The target is the bacterial large ribosomal subunit protein bL21: MYAVFQVSGFQFNAEEGEVLRIPLQKVDKGSKLDFDEVLLLKDDDTTLIGNPLVDGAKIEAEVLEHGKDGKITIYKYKRRTKYRLTQGHRQDFSEIKINKIIAPEK

The starting binder is a 124-residue nanobody: DVQLVESGGGLVQPGGSLRLSCAASGFTVYDYTMGWFRQAPGKEREFIGAIYRGSRIRYYAVSEKGRFTISRDNSKNTLYLQMNSLRPEDTAVYYCAATTRDGYYDHPESYQYWGQGTLVTVSS

Here is the predicted structure of the unmutated complex.
Amino acid sequence: MYAVFQVSGFQFNAEEGEVLRIPLQKVDKGSKLDFDEVLLLKDDDTTLIGNPLVDGAKIEAEVLEHGKDGKITIYKYKRRTKYRLTQGHRQDFSEIKINKIIAPEK
Amino acid sequence: DVQLVESGGGLVQPGGSLRLSCAASGFTVYDYTMGWFRQAPGKEREFIGAIYRGSRIRYYAVSEKGRFTISRDNSKNTLYLQMNSLRPEDTAVYYCAATTRDGYYDHPESYQYWGQGTLVTVSS
């Protein structure tokens, strides 16, 4: 079974057990996520296409870790006054595991 | 001017269900990240779950086992917590909270506004 769902205006493809990178979700790792903006579900026998969403469909996931995409660290130094400036230039992301894809019944 | 008022707490038997409400005034609930926390006697406040501002994304605590569901009714400016299969260890004061701050939403310090709480007692 395979689904297309939406997070923060971006679409992602999912299968159960898959690990995805999505825009940062600001909760600690191990937290559970519910996404109900499901656009499409496909299994062996059927395809459900949302108009625009598949009502009653849901994706259950959990946060595995967070990270940064292409982080850049910049140091600036002055001899008499010591200071350090660190800059991140990339979008943060959350790595999530797809635990369940819940199809609508009936 | 901003207020959050929890309601719906009370005494319930183990295995029962309860729906908590959090009526908001002074702001639009859709524009805020809204969270539920609880505090049992002698314990720190515990994150239950949240719904992200401007979205339908729902967050739940690591310890949550699918018994609790967060929802938001924008027309009534109200946040809900549906609690099913209640157990005595769910006995606590339940708090609604709201924020627009950047921060981790399972952390109480990220929240700007708090209700006074509603007591849920699960007797066994």
């Amino acid at each position: 079974m395979y689904a297309v769902f939406q997070v923060s205006g971006f679409q992602f493809n999912a299968e159960e057990g898959e690990v995805l990178r999505i825009p940062l979700q600001k909760v600690d790792k191990g937290s559970k996520l519910d996404f109900d903006e499901v656009l499409l579900l496909k299994d062996d026998d059927t395809t459900l296409i949302g108009n625009p969403l598949v009502d009653g469909a849901k994706i259950e996931a959990e946060v595995l870790e967070h990270g940064k995409d292409g982080k850049i660290t910049i140091y600036k130094y002055k001899r008499r006054t010591k200071y350090r400036l660190t800059q991140g230039h990339r979008q943060d992301f959350s790595e999530i595991k797809i635990n369940k894809i819940i199809a609508p019944e009936k | 001017d901003v207020q959050l008022v929890e309601s719906g707490g009370g005494l319930v038997q183990p295995g029962g269900s309860l729906r908590l409400s959090c009526a908001a005034s002074g702001f639009t609930v859709y524009d805020y990240t809204m969270g539920w926390f609880r505090q049992a006697p002698g314990k720190e406040r515990e994150f239950i779950g949240a719904i992200y501002r401007g979205s339908r994304i729902r967050y739940y605590a690591v310890s949550e086992k699918g018994r609790f569901t967060i929802s938001r009714d924008n027309s009534k400016n109200t946040l809900y917590l549906q609690m099913n299969s209640l157990r005595p260890e769910d006995t606590a004061v339940y708090y609604c909270a709201a924020t627009t701050r950047d921060g981790y939403y399972d952390h109480p310090e990220s929240y700007q506004y708090w209700g006074q709480g509603t007591l849920v007692t699960v007797s066994s």

The site centres on the target's loop and strand residues from Leu24 to Glu37. The nanobody's CDR3 loop meets target Lys26, Val27 and Asp28, while CDR2 and the adjoining framework run along the target's Lys32 to Phe35 strand, pairing backbone to backbone. Residues are numbered sequentially along each chain, not by an antibody scheme.

Every structure here, like every gain or loss in binding, is computed rather than measured. Each design is built from and compared with the best one so far, called the parent.

## Tyr105 to Glu

Would changing binder Tyr105 to Glu mature affinity? No, predicted affinity erodes sharply. Tyr105, in CDR3, rests against target Lys26, and their backbones share a hydrogen bond. Glutamate might seem a natural partner for lysine, but this design has no reliable modelled pose. The ring's broad packing surface probably matters more than an opposite charge.

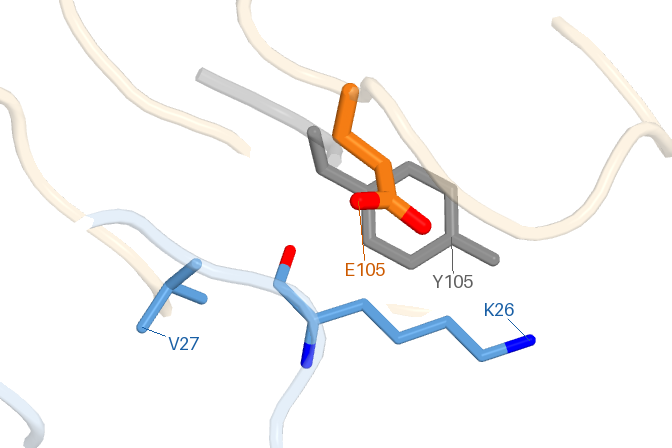
Tyr105 to Glu beside target Lys26 and Val27, with the old side chain gray, the new one orange and target residues blue. In every panel, a dashed line is a polar contact in that particular model; the description keeps to bonds found in a majority of the models.

## Tyr59 to Leu

Is binding preserved when binder Tyr59 becomes Leu? No, it is predicted to fall steeply. This CDR2 tyrosine hydrogen-bonds to target Gln25 and packs against Gln25, Val27 and Leu33. Leucine is hydrophobic but has neither the ring nor the hydroxyl, and either loss could explain why no convincing complex emerges.

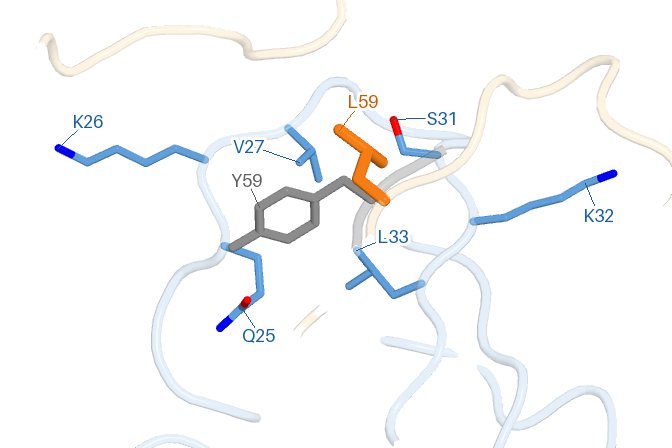
Tyr59 to Leu, with target residues including Gln25, Val27 and Leu33.

## Tyr105 to Asn

Which way does binding move with binder Tyr105 to Asn? Far downward, in the prediction, leaving the pose uncertain. Asparagine could in principle keep the backbone hydrogen bond to target Lys26, so the likelier problem is that a small polar side chain cannot cover the lysine as a ring does.

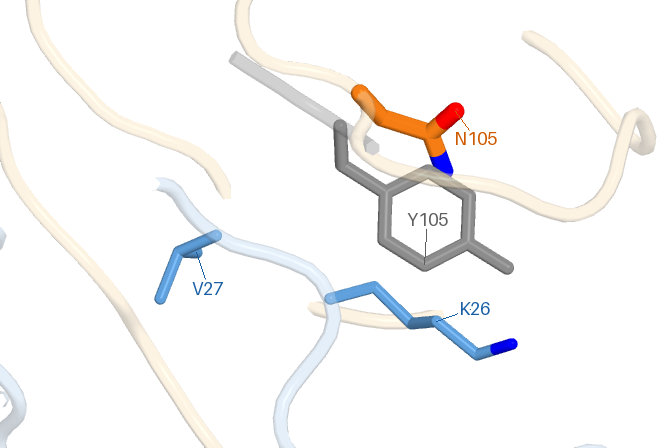
Tyr105 to Asn beside target Lys26 and Val27.

## Tyr104 to Leu and Tyr105 to Trp

What do Tyr104 to Leu and Tyr105 to Trp, both in CDR3, do to the strength of the complex? They are predicted to weaken it greatly. In the parent, Tyr104 lies against target Lys26, Val27, Asp28 and His66, and Tyr105 also covers Lys26. One side chain shrinks as the other grows, and with no dependable structure, neither substitution can take the blame alone.

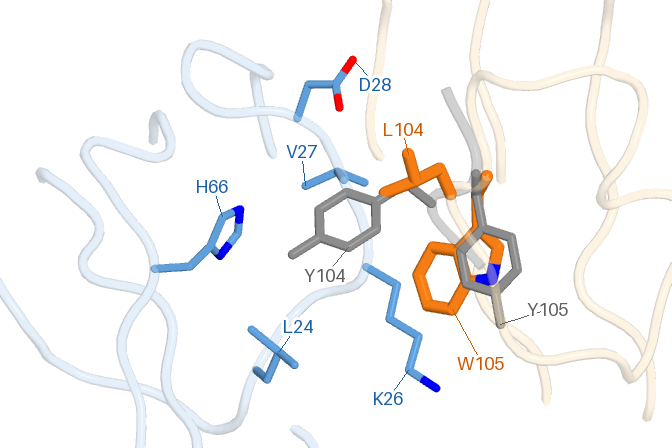
Tyr104 to Leu and Tyr105 to Trp, with target Leu24, Lys26, Val27, Asp28 and His66.

## Ile57 to Val and Tyr59 to Asp

Do Ile57 to Val and Tyr59 to Asp, in CDR2, weaken or strengthen binding? They weaken predicted binding severely. Valine trims a side chain that touches target Phe35, while aspartate puts a charge where the ring meets hydrophobic Val27 and Leu33. The second looks chemically harsher, but the pose is unresolved and their effects are not separated.

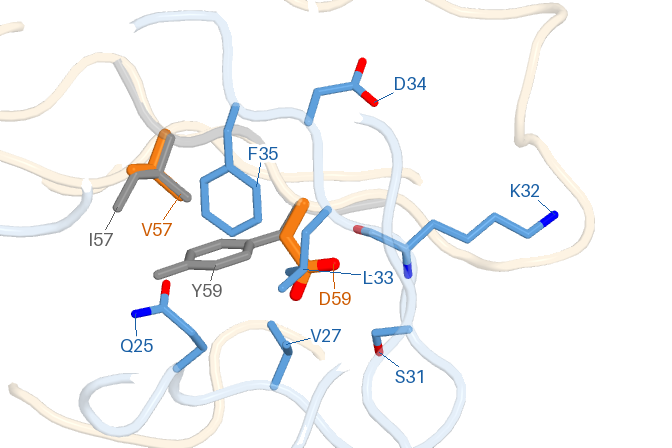
Ile57 to Val and Tyr59 to Asp laid onto the parent's pose, near target Gln25, Val27, Leu33 and Phe35.

## Arg56 to Lys and Tyr104 to Asp

Would binder Arg56 to Lys with Tyr104 to Asp count as affinity maturation? No, computed affinity drops a long way. Arg56, in CDR2, forms a salt bridge with target Asp36, and lysine keeps the charge needed for that. Aspartate at 104 gives up aromatic packing and could repel target Asp28. Either substitution may contribute, and there is no trustworthy pose to inspect.

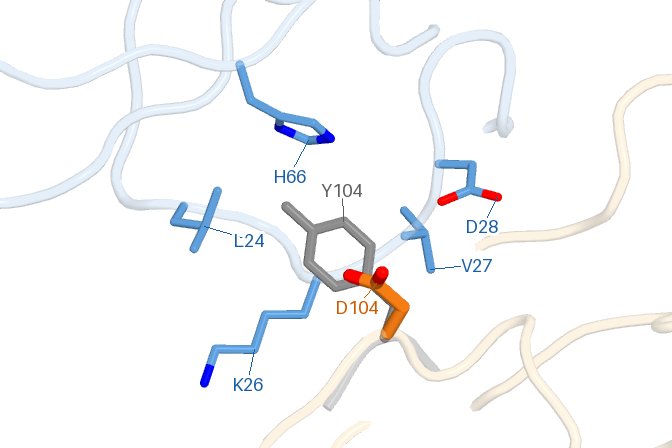
Tyr104 to Asp laid onto the parent's pose, near target Lys26, Val27, Asp28 and His66.

## Arg58 to Ile and His107 to Arg

Does binding survive binder Arg58 to Ile together with His107 to Arg? No, it is expected to be much reduced. In CDR2, Arg58 pairs its backbone with target Asp34 and forms a salt bridge with Asp36. In CDR3, His107 hydrogen-bonds to target Asp28. Isoleucine cannot make the bridge, and a new arginine near Asp28 apparently fails to compensate or does harm itself. The design cannot be placed reliably.

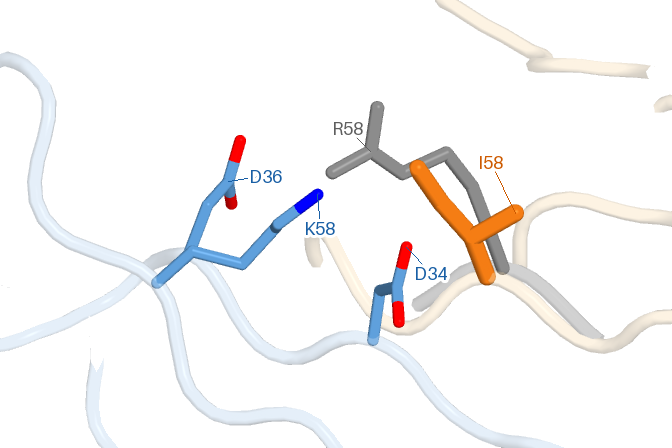
Arg58 to Ile, with target Asp34, Asp36 and Lys58.

## Tyr104 to Trp

In which direction does binder Tyr104 to Trp shift binding? Upward: predicted binding improves, and this design becomes the parent. Tryptophan keeps the packing against target Lys26, Val27 and His66 but loses that against Asp28. Elsewhere, binder His107 also stops packing against Asp28, and binder Arg56 gains a backbone hydrogen bond to target Glu37. The larger ring may fit this patch better, though the contacts alone do not establish why.

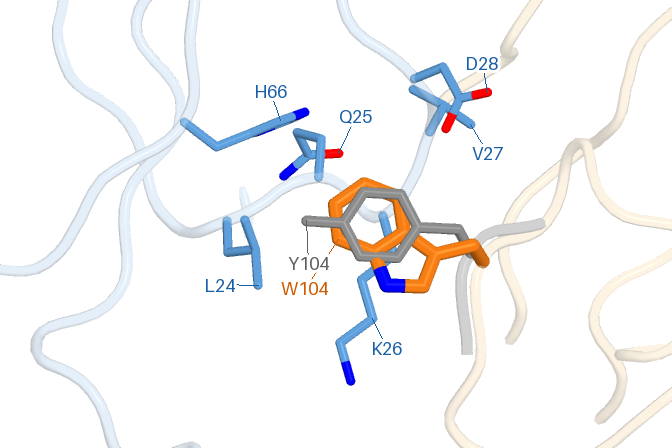
Tyr104 to Trp, with target Leu24 through Asp28 and His66.

## Gly103 to Pro and Trp104 to Leu

How do Gly103 to Pro and Trp104 to Leu, in CDR3, affect the strength of the complex? The modelled complex is far weaker, with no settled pose. Gly103 only grazes target Lys26, but proline would restrict the loop's backbone. Leucine removes the ring lying against target Lys26, Val27 and His66. Both designs with Leu104 fare badly, although each carries another substitution.

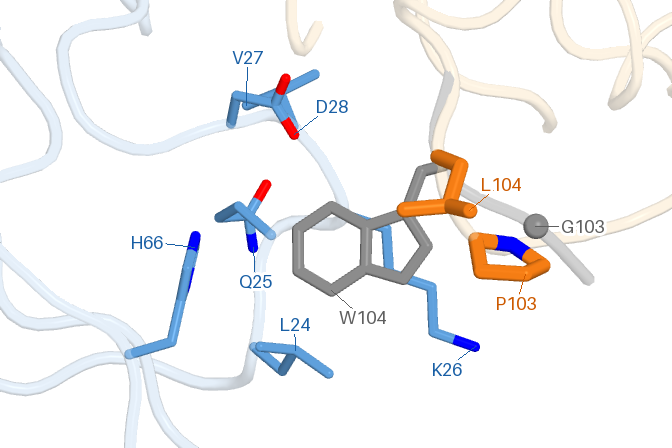
Gly103 to Pro and Trp104 to Leu laid onto the parent's pose, near target Lys26, Val27 and His66.

## Tyr59 to Phe

Does binder Tyr59 to Phe loosen or tighten binding? It loosens predicted binding drastically, and the pose becomes unreliable. Phenylalanine retains the ring that meets target Val27 and Leu33 and lacks only the hydroxyl. That points to the hydrogen bond with target Gln25 as important, and fits the earlier result with leucine.

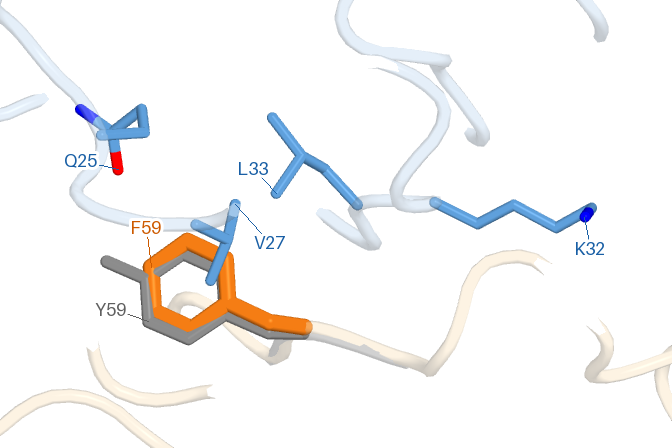
Tyr59 to Phe, with target Gln25, Val27, Lys32 and Leu33.

## Tyr105 to Asp

Is binder Tyr105 to Asp an affinity-maturing substitution? No, expected affinity erodes heavily, and no clear binding mode remains. Like glutamate and asparagine, aspartate replaces the ring against target Lys26 with a smaller polar group. Together, these designs suggest that the position needs a large packing surface.

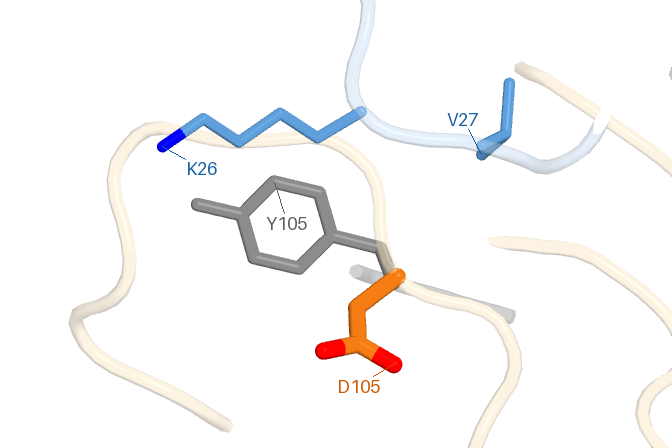
Tyr105 to Asp laid onto the parent's pose, beside target Lys26 and Val27.

## Ser55 to Gly

Is binding preserved with Ser55 to Gly, in CDR2? It is predicted to be preserved and improved, so Gly55 joins Trp104 in the parent. The residue itself hardly meets the target, brushing Glu37 before and Asp36 after. However, binder Arg56 trades its backbone hydrogen bond to Glu37 for a backbone-to-backbone bond with Asp36, and binder Trp104 now reaches target Leu24. Glycine's flexibility may let CDR2 extend its pairing along the target.

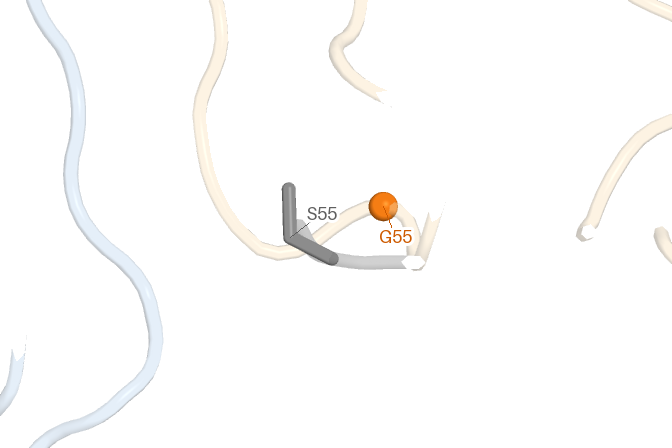
Ser55 to Gly, with the old binder laid onto the new pose and no target residue close enough to draw.

## Arg56 to Tyr and Tyr105 to Trp

Which way does binding go with binder Arg56 to Tyr and Tyr105 to Trp? Upward: computed binding improves, and both substitutions are carried forward. Tyr56 keeps the backbone bond with target Asp36 and the contact with Glu37, and adds packing against Asp36 and Leu53. Trp105 keeps the backbone bond and packing with target Lys26 and extends to Val27. Both rings appear to cover more of the target, but neither is tested alone.

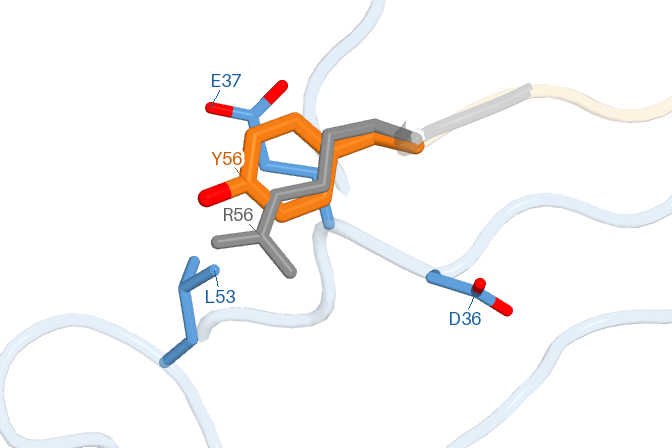
Arg56 to Tyr, with target Asp36, Glu37 and Leu53.

## Gly103 to Met

What does binder Gly103 to Met do to the strength of the complex? It weakens it in the prediction, though less drastically than the earlier losses. Methionine, like glycine, only skims target Lys26. Binder Asp102 gains a backbone hydrogen bond to that lysine, but binder Trp104 loses its contact with target Leu24. A side chain at 103 may shift the loop without adding useful packing.

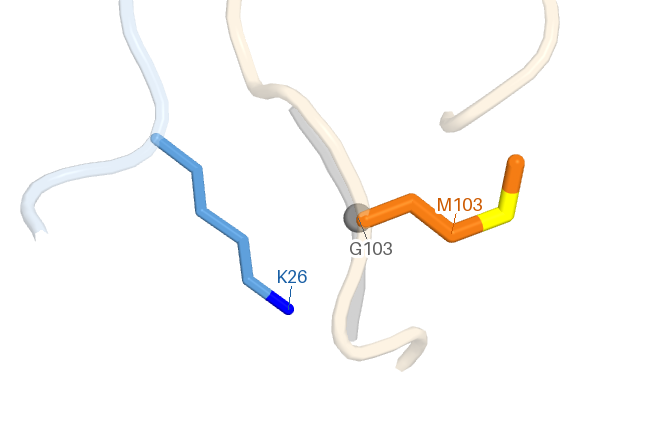
Gly103 to Met beside target Lys26.

## Asp102 to Ser

Does Asp102 to Ser, in CDR3, weaken or strengthen binding? It is predicted to weaken it greatly. Asp102 sits against target Lys26 and forms a salt bridge with it. Serine is polar but neutral, and the lack of a credible pose suggests that the charge pair helps anchor the loop.

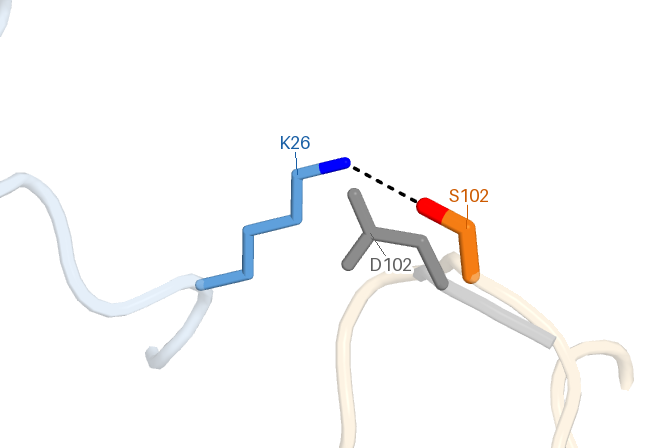
Asp102 to Ser beside target Lys26.

## Asp102 to Arg

Would binder Asp102 to Arg mature affinity? No, modelled affinity falls sharply, again without a well-defined complex. Arginine removes the acidic partner of target Lys26 and brings a like charge near it. Repulsion may contribute, but the serine result suggests that losing the salt bridge is enough.

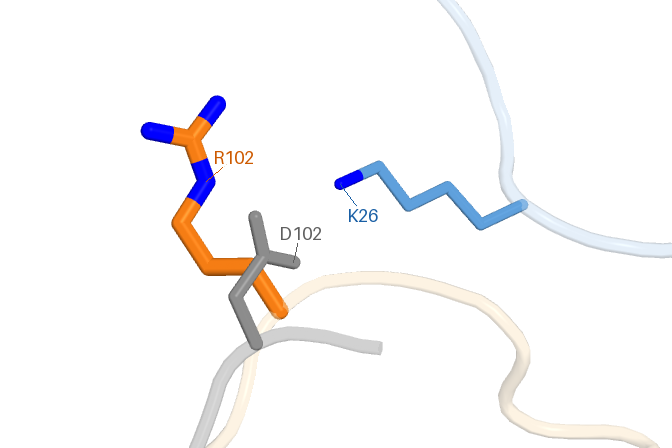
Asp102 to Arg laid onto the parent's pose, beside target Lys26.

## What bL21 wants from a binder

The best design overall carries Ser55 to Gly, Arg56 to Tyr, Tyr104 to Trp and Tyr105 to Trp. Its predicted binding is far better than the starting nanobody's, and its interface is modelled with confidence.

Its sequence is: DVQLVESGGGLVQPGGSLRLSCAASGFTVYDYTMGWFRQAPGKEREFIGAIYRGGYIRYYAVSEKGRFTISRDNSKNTLYLQMNSLRPEDTAVYYCAATTRDGWWDHPESYQYWGQGTLVTVSS

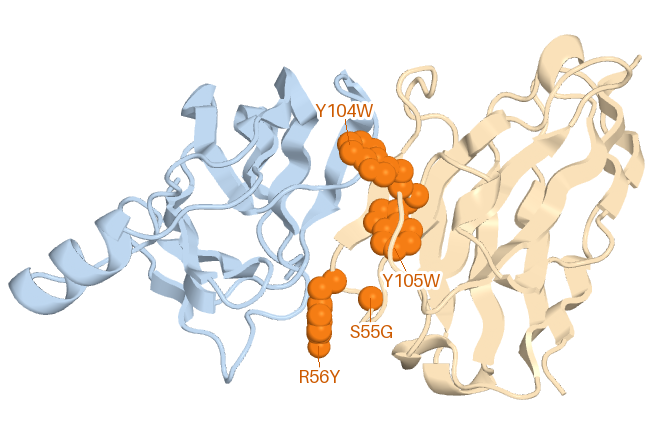
The whole final complex, with the target pale blue, the binder pale orange and the side chains that differ from the start as orange spheres.

Around target Lys26, the predictions favor a division of labor in CDR3. Asp102 supplies the opposite charge, while large aromatic rings at 104 and 105 pack against the lysine and Val27, with Trp104 also reaching target Leu24 and His66.

Along the target strand, they favor backbone pairing of binder residues 56, 58 and 60 with target Asp36, Asp34 and Lys32. Binder Tyr59 appears to need its hydroxyl for target Gln25, and Tyr56 offers packing out to target Leu53. The best design also keeps Ile57 against target Phe35 and Arg58 bridging target Asp34 and Asp36, though neither is varied alone. Glycine is preferred at binder positions 55 and 103, where backbone freedom seems to matter more than contact.

The predictions argue against smaller polar or acidic residues at 105, removing the negative charge at 102, and replacing Tyr59, even with phenylalanine. Giving up the ring at 104 also looks unfavorable, though that evidence comes only from paired substitutions.